User: The target is a DUF3052 domain-containing protein from Tessaracoccus: MGLALGQVVQELGWDEDVDDALRDDIMDIIDAEMIEEPLEAVDVVVLWWRDEDGDVADGLVDAMTDLSGKGWIWLLTPKVGRPGFIDPASIAEGVTVAGLSLTSTANCADDWQATRVVRPKGARR

The starting design is a 66-residue minibinder: SEKERLELINQIMLQIYIYFSQNGLDPDVDGEEILYIAQEIKKEFPDVSIDLIKELVEYVVEKKKQ

The two are predicted to dock like this:
Amino acid sequence: MGLALGQVVQELGWDEDVDDALRDDIMDIIDAEMIEEPLEAVDVVVLWWRDEDGDVADGLVDAMTDLSGKGWIWLLTPKVGRPGFIDPASIAEGVTVAGLSLTSTANCADDWQATRVVRPKGARR
Amino acid sequence: SEKERLELINQIMLQIYIYFSQNGLDPDVDGEEILYIAQEIKKEFPDVSIDLIKELVEYVVEKKKQ
């Protein structure tokens, strides 16, 4: 997931279905708690999102609120066959609608897909 | 297993959408460009048939034409 000691991480979309082992791993790596309501810009947003939470784009717009200019989003969605699964086409559409770009995936949880979402490069349309 | 196959297909689909997000692909791509894209995606999935990846790329390109 590209996380490092000293990064400031916001967590959004927490509910009882989140992966507690992954949460613990993240907090161990950054040596801090994740923040729900930050007072200053954050380096990374971890966003848990299910189909029942609404449009992916709306979740991503919320995640952008306190995200630093060089920061990125780890979008966590249930894998295929799990409750709240969101198909790849809907993820890609939501990212496009939010004006963002997909860059990579990570294998960090058995039941959750991690997808890295960033601001697009440069002035090219 | 069928579960494992569905998970693999979804991972390939995500990589295809990542490719288009990063490269800004024209929906009018031809078969030579589709094969090139499938070969790039296959680098992440060396054990997956190029024919399957190509079919998935074609599927995504066709949906973008709508």

How does it sit on the target?

Expert: Its first helix forms the interface. Near one end, binder Leu6, Glu7 and Asn10 meet the target loop around Val80. Binder Met13, Leu14 and Tyr17 gather around target Pro88, while binder Ile18, Ser21 and Gln22 follow the target strand from Leu102 to Ser104. These structures, and every gain, loss or tie in binding, are computational estimates rather than measurements. Each trial modifies the baseline, the best binder so far.

User: What's the binding verdict on Leu52Lys?

Expert: Leu52, in the third helix, has no lasting contact with the target. The prediction is indifferent: no real change. Lysine makes none either, although binder Glu7 loses a salt bridge to target Arg82, and binder Asn10 leaves target Val80.

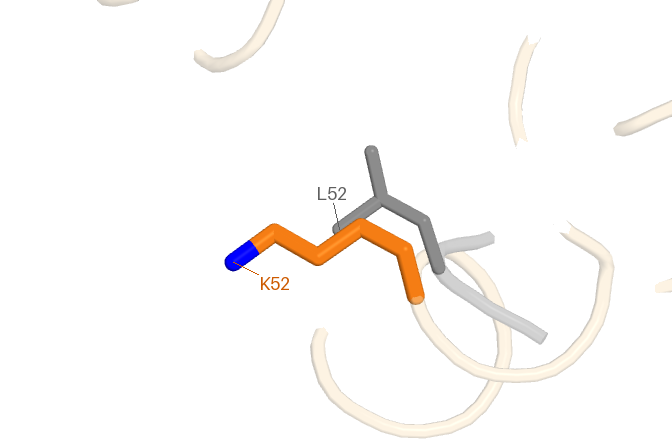
Leu52Lys is shown with the old side chain gray and the new one orange; target residues, blue in close-ups, are too distant to appear. Only one of the repeated predictions is pictured each time, with dashes for its possible hydrogen bonds; the discussion ignores those that don't recur across predictions.

User: How does Glu4Arg stack up against the baseline?

Expert: Glu4 lies in the first helix without steadily engaging the target. The variant is roughly level in predicted binding. Arginine finds no partner either, which may be why reversing the charge matters little.

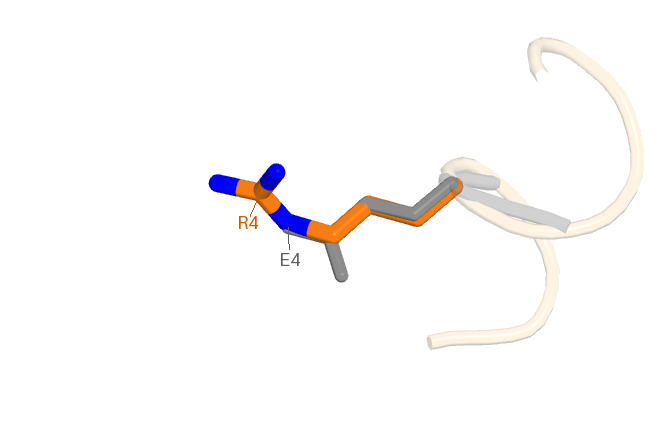
Glu4Arg is shown with no target residue near enough to draw.

User: Does Asn10His strengthen the binder's hold?

Expert: Asn10 rests against target Val80, Phe85 and Pro88. Modelled binding stays roughly where it was. Histidine covers the same patch, apparently an adequate replacement, though the salt bridge from binder Glu7 disappears.

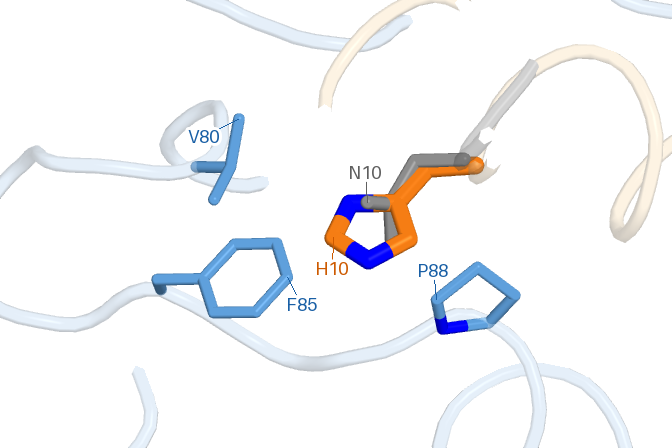
Asn10His is shown beside target Val80, Phe85 and Pro88.

User: What happens to affinity with Leu14Ile?

Expert: Leu14 sits mid-helix against target Pro88, Thr105 and Gln113. Predicted affinity holds steady. Isoleucine gives up Thr105 but keeps the others, suggesting that a hydrophobic side chain of the same size suffices.

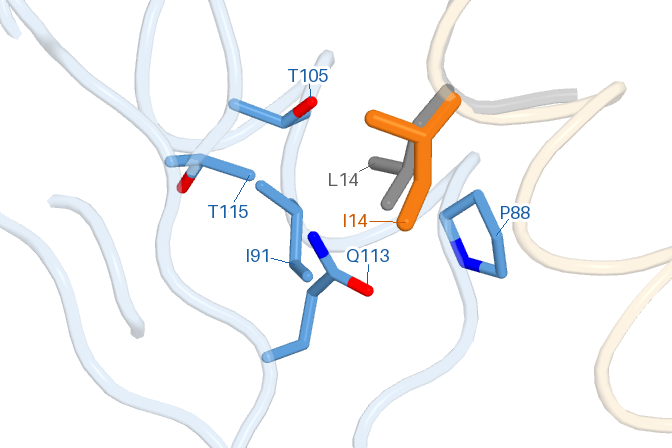
Leu14Ile is shown among target Pro88, Ile91, Thr105, Gln113 and Thr115.

User: Is binding enhanced by Glu7Arg?

Expert: Glu7 touches target Val80 and forms the salt bridge with Arg82. Computed binding is essentially unaltered. Arginine keeps Val80, pairs with target Asp111 and hydrogen-bonds to the backbone of target Asp110, but also lies against the target's positive Lys79. Binder Ser21 loses its packing with target Leu102. The gains and losses plausibly cancel.

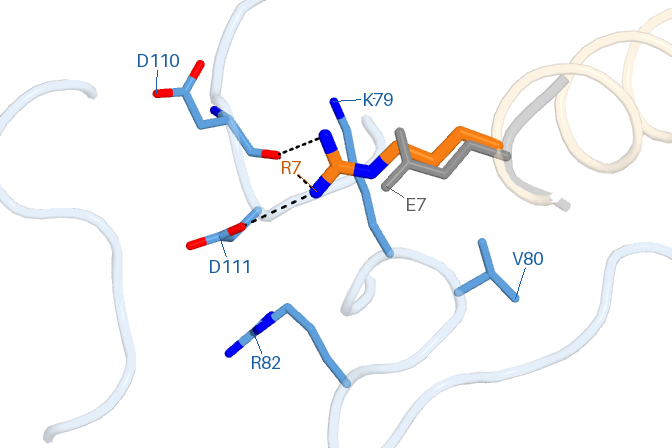
Glu7Arg is shown with target Lys79, Val80, Arg82, Asp110 and Asp111.

User: Say whether Leu14Trp raises binding.

Expert: This replaces the same leucine against target Pro88, Thr105 and Gln113, and it lowers predicted binding. Tryptophan additionally reaches target Ile91 and Thr115, and binder Lys63 pairs with target Asp87. However, binder Asn10 and Met13 both lose target Pro88, and Asn10 also loses Phe85. The bulky ring probably props the neighboring stretch of helix away from the surface.

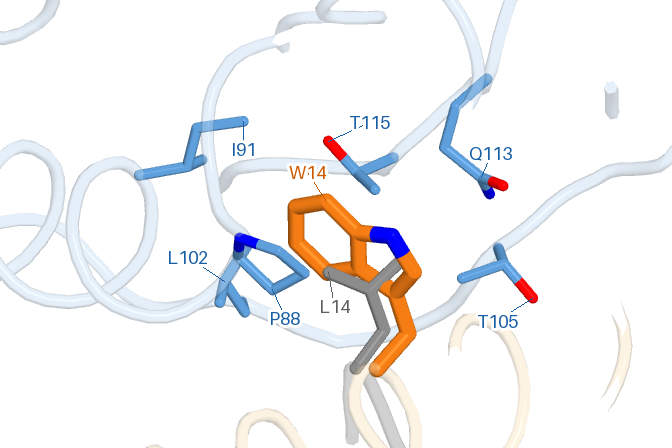
Leu14Trp is shown among target Pro88, Ile91, Thr105, Gln113 and Thr115.

User: What's the verdict on Lys3Gln/Asn10Gln/Ile18Val?

Expert: Lys3 sits near the similarly charged target Arg82, Asn10 meets target Val80, Phe85 and Pro88, and Ile18 covers target Leu102, Thr103 and Ser104. No real change is predicted, so the starting design remains the baseline. Both glutamines hydrogen-bond to the Val80 backbone, but Gln10 misses Pro88, Val18 misses Leu102, and binder Leu14 leaves target Thr105. Lost packing may offset the new bonds.

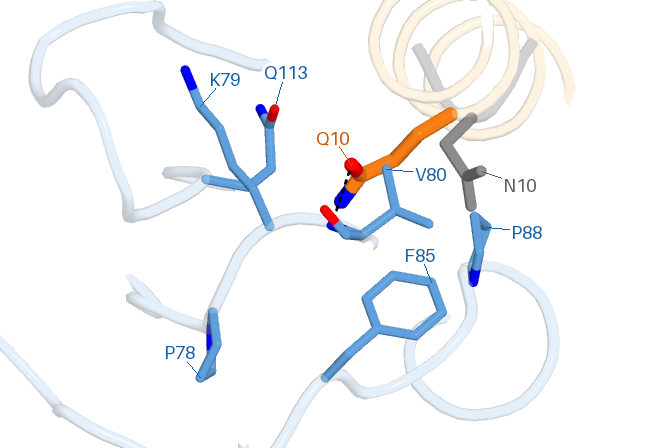
Asn10Gln is shown with target residues including Val80, Phe85 and Pro88.

User: How does Lys3Gln/Gln11Glu/Met13Ile compare with the baseline?

Expert: Lys3 is close to target Arg82, Gln11 grazes target Gln113, and Met13 leans on target Pro88. The variant comes out ahead in predicted binding and becomes the baseline. Gln3 hydrogen-bonds to the backbone of target Val80, Glu11 has no stable partner, and Ile13 keeps Pro88. Relief of charge repulsion may help, but Lys3Gln is also part of the previous, neutral trial, and no single substitution can take the credit.

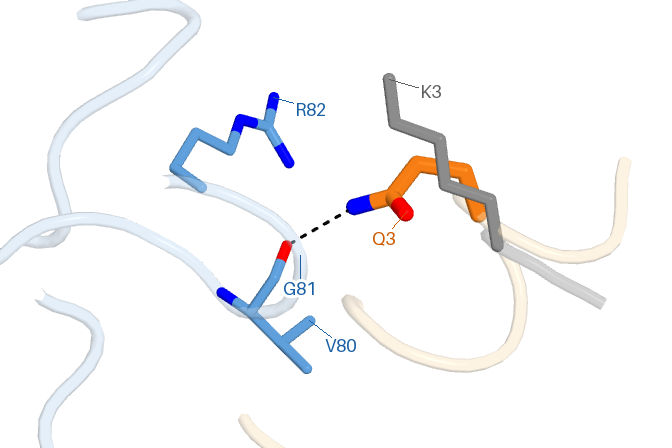
Lys3Gln is shown beside target Val80, Gly81 and Arg82.

User: Does Tyr17Arg strengthen the hold on the target?

Expert: Tyr17 lies across Pro88, Ala89 and Ala92 of a target helix. Predicted binding gets far weaker. The variant cannot be placed reliably, so its contacts are unknown. This small nonpolar surface probably suits an aromatic ring much better than a flexible, charged side chain.

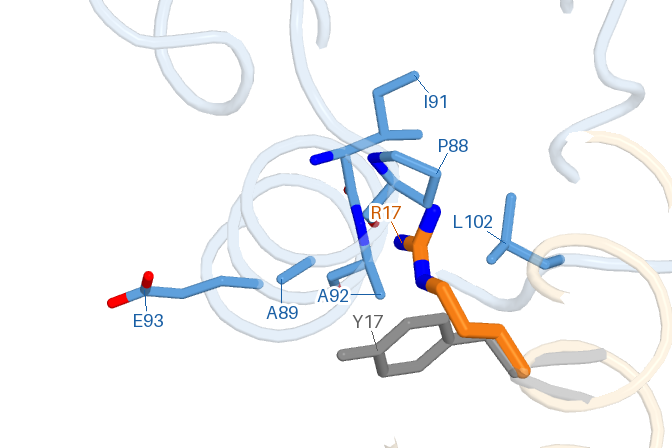
Tyr17Arg is overlaid on the earlier design's pose, near target residues including Pro88, Ala89 and Ala92.

User: What happens to affinity when Ser21Asp is introduced?

Expert: Ser21 hydrogen-bonds to the backbone of target Leu102. Predicted affinity rises, and this becomes the baseline. Aspartate keeps that bond, while binder Gln22 moves its hydrogen bond from the backbone of target Thr103 to that of Leu102 and settles against Thr103. Binder Lys63 also reaches target Ala89. The benefit may come from this better seating of other residues.

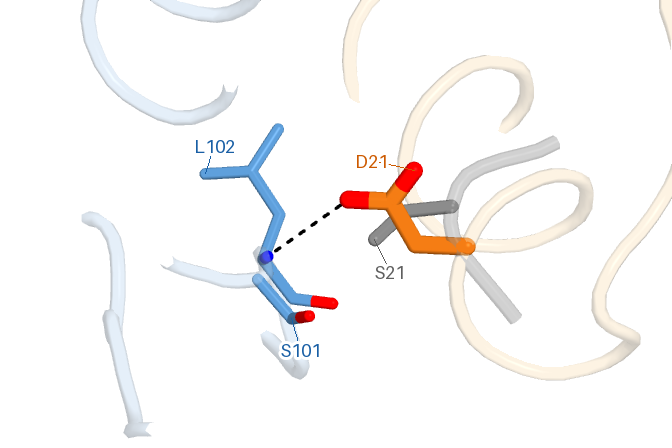
Ser21Asp is shown beside target Ser101 and Leu102.

User: Does Asp47Glu enhance binding?

Expert: Asp47 is in a binder loop with no persistent target contact. Expected binding is essentially unaltered. Glutamate retains the charge and likewise stays off the interface.

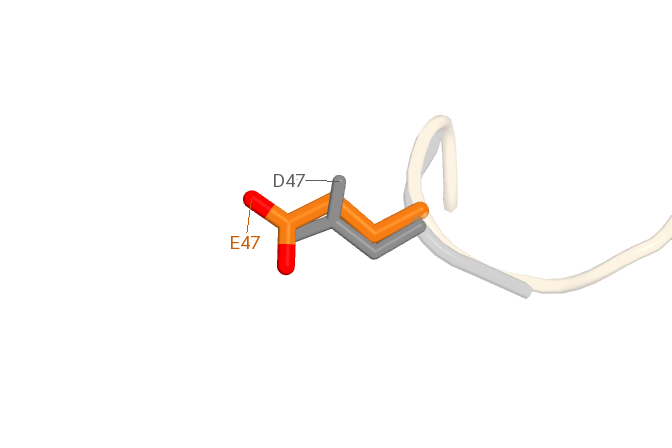
Asp47Glu is shown with no target residue within drawing distance.

User: Say whether Leu6Ala raises binding.

Expert: Leu6 rests on target Val80. Computed binding is flat. Alanine still touches Val80, so the longer side chain appears dispensable.

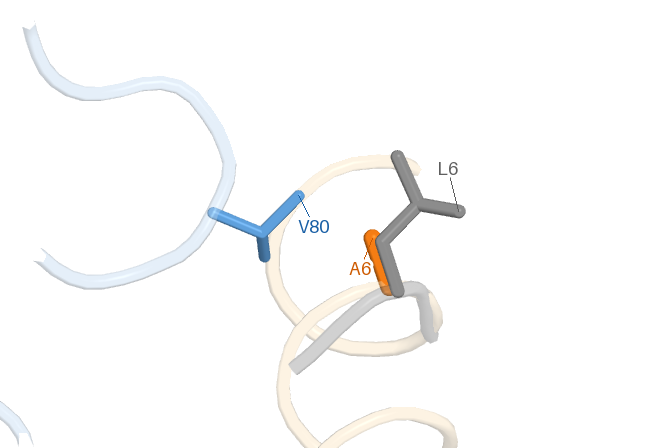
Leu6Ala is shown beside target Val80.

User: What's the binding verdict on Gln3Val/Asn10Trp/Asp21Tyr?

Expert: Gln3 and Asp21 hydrogen-bond to the target backbone at Val80 and Leu102, and Asn10 now touches target Phe85 and Pro88. The prediction is unfavorable: much weaker binding. Val3 only brushes target Val80 and Arg82, while Trp10 adds target Val80 and Asp87. Tyr21 lies against target Val95, Ser101 and Leu102, bonding to Thr96 and the Ala92 backbone. Binder Gln22 shifts its bond back to target Thr103. Losing the backbone bonds to Val80 and Leu102 may outweigh the added contact, though the causes cannot be separated.

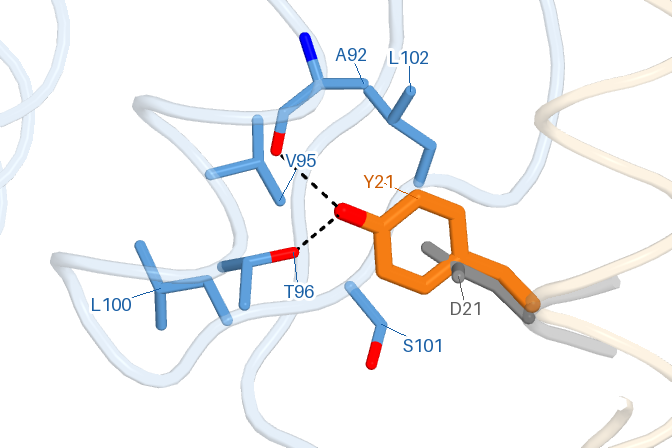
Asp21Tyr is shown with target Ala92, Val95, Thr96, Ser101 and Leu102.

User: How does Glu11Asp/Ile18Glu/Asp21Val stack up?

Expert: In this baseline, Glu11 hydrogen-bonds to target Thr105, Ile18 covers target Leu102 through Ser104, and Asp21 bonds to the Leu102 backbone. The variant falls far behind in predicted binding. Asp11 keeps Thr105, Glu18 contacts only Leu102 and bonds to its backbone, and Val21 merely skims target Thr96. The binder shifts, with its Glu7 trading target Val80 and Arg82 for Lys79. Putting a charge in place of nonpolar packing on the strand is a plausible cause, but it is not tested alone.

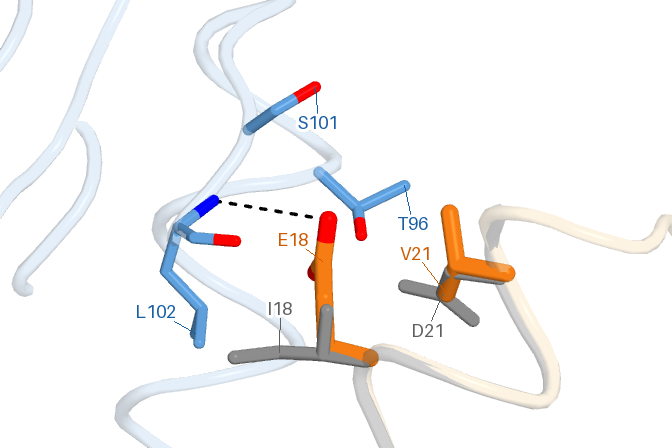
Ile18Glu and Asp21Val are shown near target Thr96, Ser101 and Leu102, with the old binder overlaid on the new pose.

User: Does Asn10Gln alone strengthen the hold?

Expert: Asn10 meets target Phe85 and Pro88. Modelled binding stays about the same. Glutamine adds target Val80, and binder Glu11 nestles against target Thr105, but these additions seem to count for little.

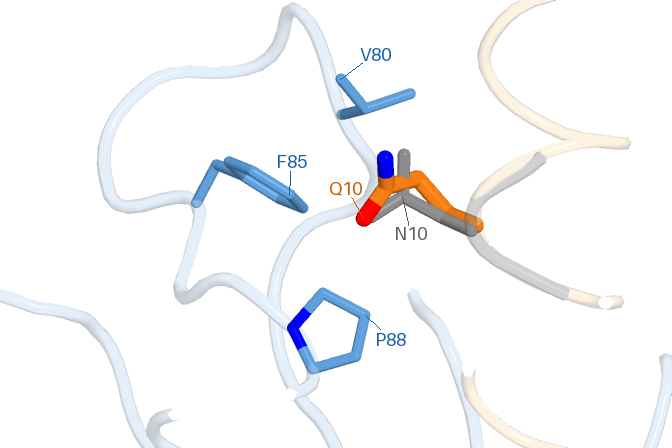
Asn10Gln is shown beside target Val80, Phe85 and Pro88.

User: What happens to affinity with Gln3Met/Glu7Ser/Asn10Ile?

Expert: Gln3 bonds to the backbone of target Val80, Glu7 touches Val80 and pairs with target Arg82, and Asn10 meets target Phe85 and Pro88. Predicted affinity falls sharply. Met3 rests on target Gly81, Ser7 scarcely reaches Val80, and Ile10 adds Val80 to its patch. Binder Gln22 also loses its grip on the target strand. Designs lacking the salt bridge tie in earlier trials, so the combined loss of polar contacts is a likelier explanation than that bridge alone.

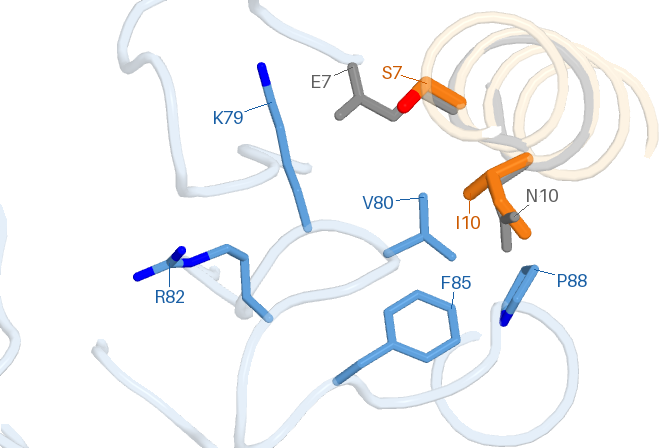
Asn10Ile and Glu7Ser are shown with target Lys79, Val80, Arg82, Phe85 and Pro88.

User: Is binding enhanced by Ile18Val alone?

Expert: Ile18 lies over target Leu102, Thr103 and Ser104. Predicted binding is essentially unchanged. Valine keeps those contacts, and binder Asp21 now also presses against Leu102. Like isoleucine, valine branches next to the backbone, which may preserve the fit.

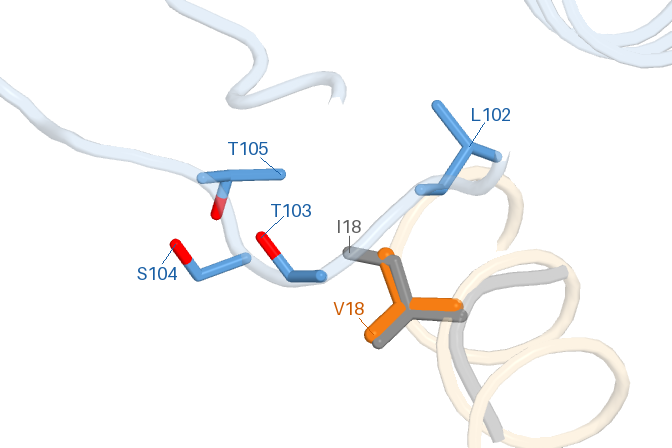
Ile18Val is shown along target Leu102 through Thr105.

User: Say whether Ile18Leu raises binding.

Expert: It replaces that same isoleucine on the target strand, and it lowers computed binding. Leucine touches the same residues, but binder Gln22 moves its backbone bond from target Leu102 to Thr103, and binder Lys63 leaves target Ala89. Since valine is tolerated, branching farther out probably changes how the helix sits.

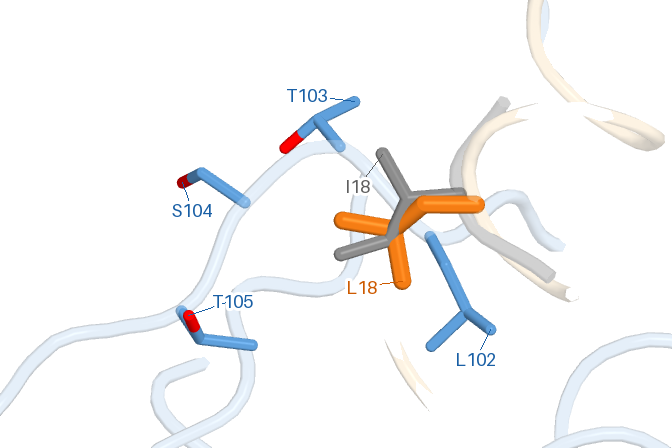
Ile18Leu is shown along target Leu102 through Thr105.

User: What's the verdict on Leu6Phe/Asn10Ser/Glu11Ile?

Expert: Leu6 touches target Val80, Asn10 meets target Phe85 and Pro88, and Glu11 bonds to target Thr105. The prediction is unfavorable: weaker binding. Phe6 keeps Val80, but Ser10 makes only glancing contact, and Ile11 loses the hydrogen bond and just grazes target Gln113. Thinner contact at positions 10 and 11 may be responsible, though none of the substitutions is isolated.

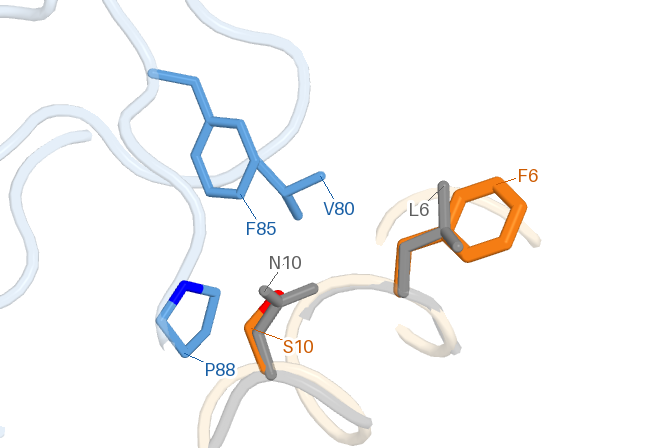
Asn10Ser and Leu6Phe are shown beside target Val80, Phe85 and Pro88.

User: Which design is best overall?

Expert: It carries Lys3Gln/Gln11Glu/Met13Ile and Ser21Asp. Its interface is confidently modelled, and it is predicted to bind far better than the starting design: SEQERLELINEIILQIYIYFDQNGLDPDVDGEEILYIAQEIKKEFPDVSIDLIKELVEYVVEKKKQ

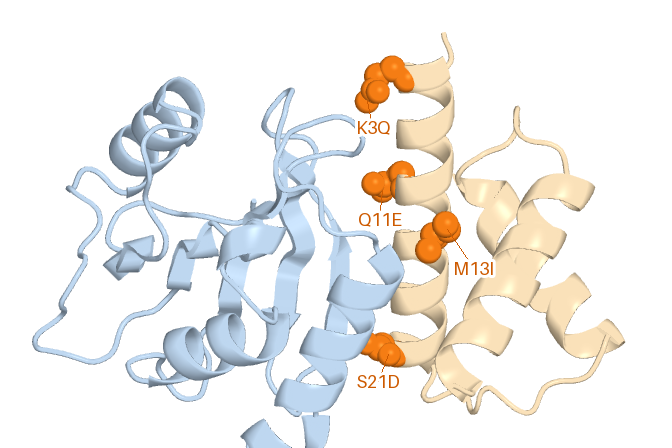
The final complex is shown with the target pale blue, the binder pale orange and the side chains that differ from the start as orange spheres.

User: What does this target want from a binder?

Expert: The predictions favor a helix with a closely fitted nonpolar middle. On the binder, that means aromatic Tyr17 over target Pro88, Ala89 and Ala92, leucine or isoleucine at 14 with Ile13 alongside, and isoleucine or valine at 18 against the target strand.

They also favor polar contacts on either side. Binder Gln3 bonds to the target backbone at Val80, binder Asp21 and Gln22 do so at Leu102, and binder Glu11 and Gln15 bond to target Thr105. Of these, only Asp21 has an individually demonstrated benefit in the predictions. Binder position 7 accepts glutamate or arginine, each finding an opposite charge, position 10 accepts asparagine, histidine or glutamine, and position 6 can shrink to alanine.

The predictions argue against arginine at 17, tryptophan at 14 and leucine at 18. Less specifically, they disfavor combinations that put a charge at 18 or strip away the flanking hydrogen bonds. Touching more of the target does not appear to help when it unseats the contacts already there.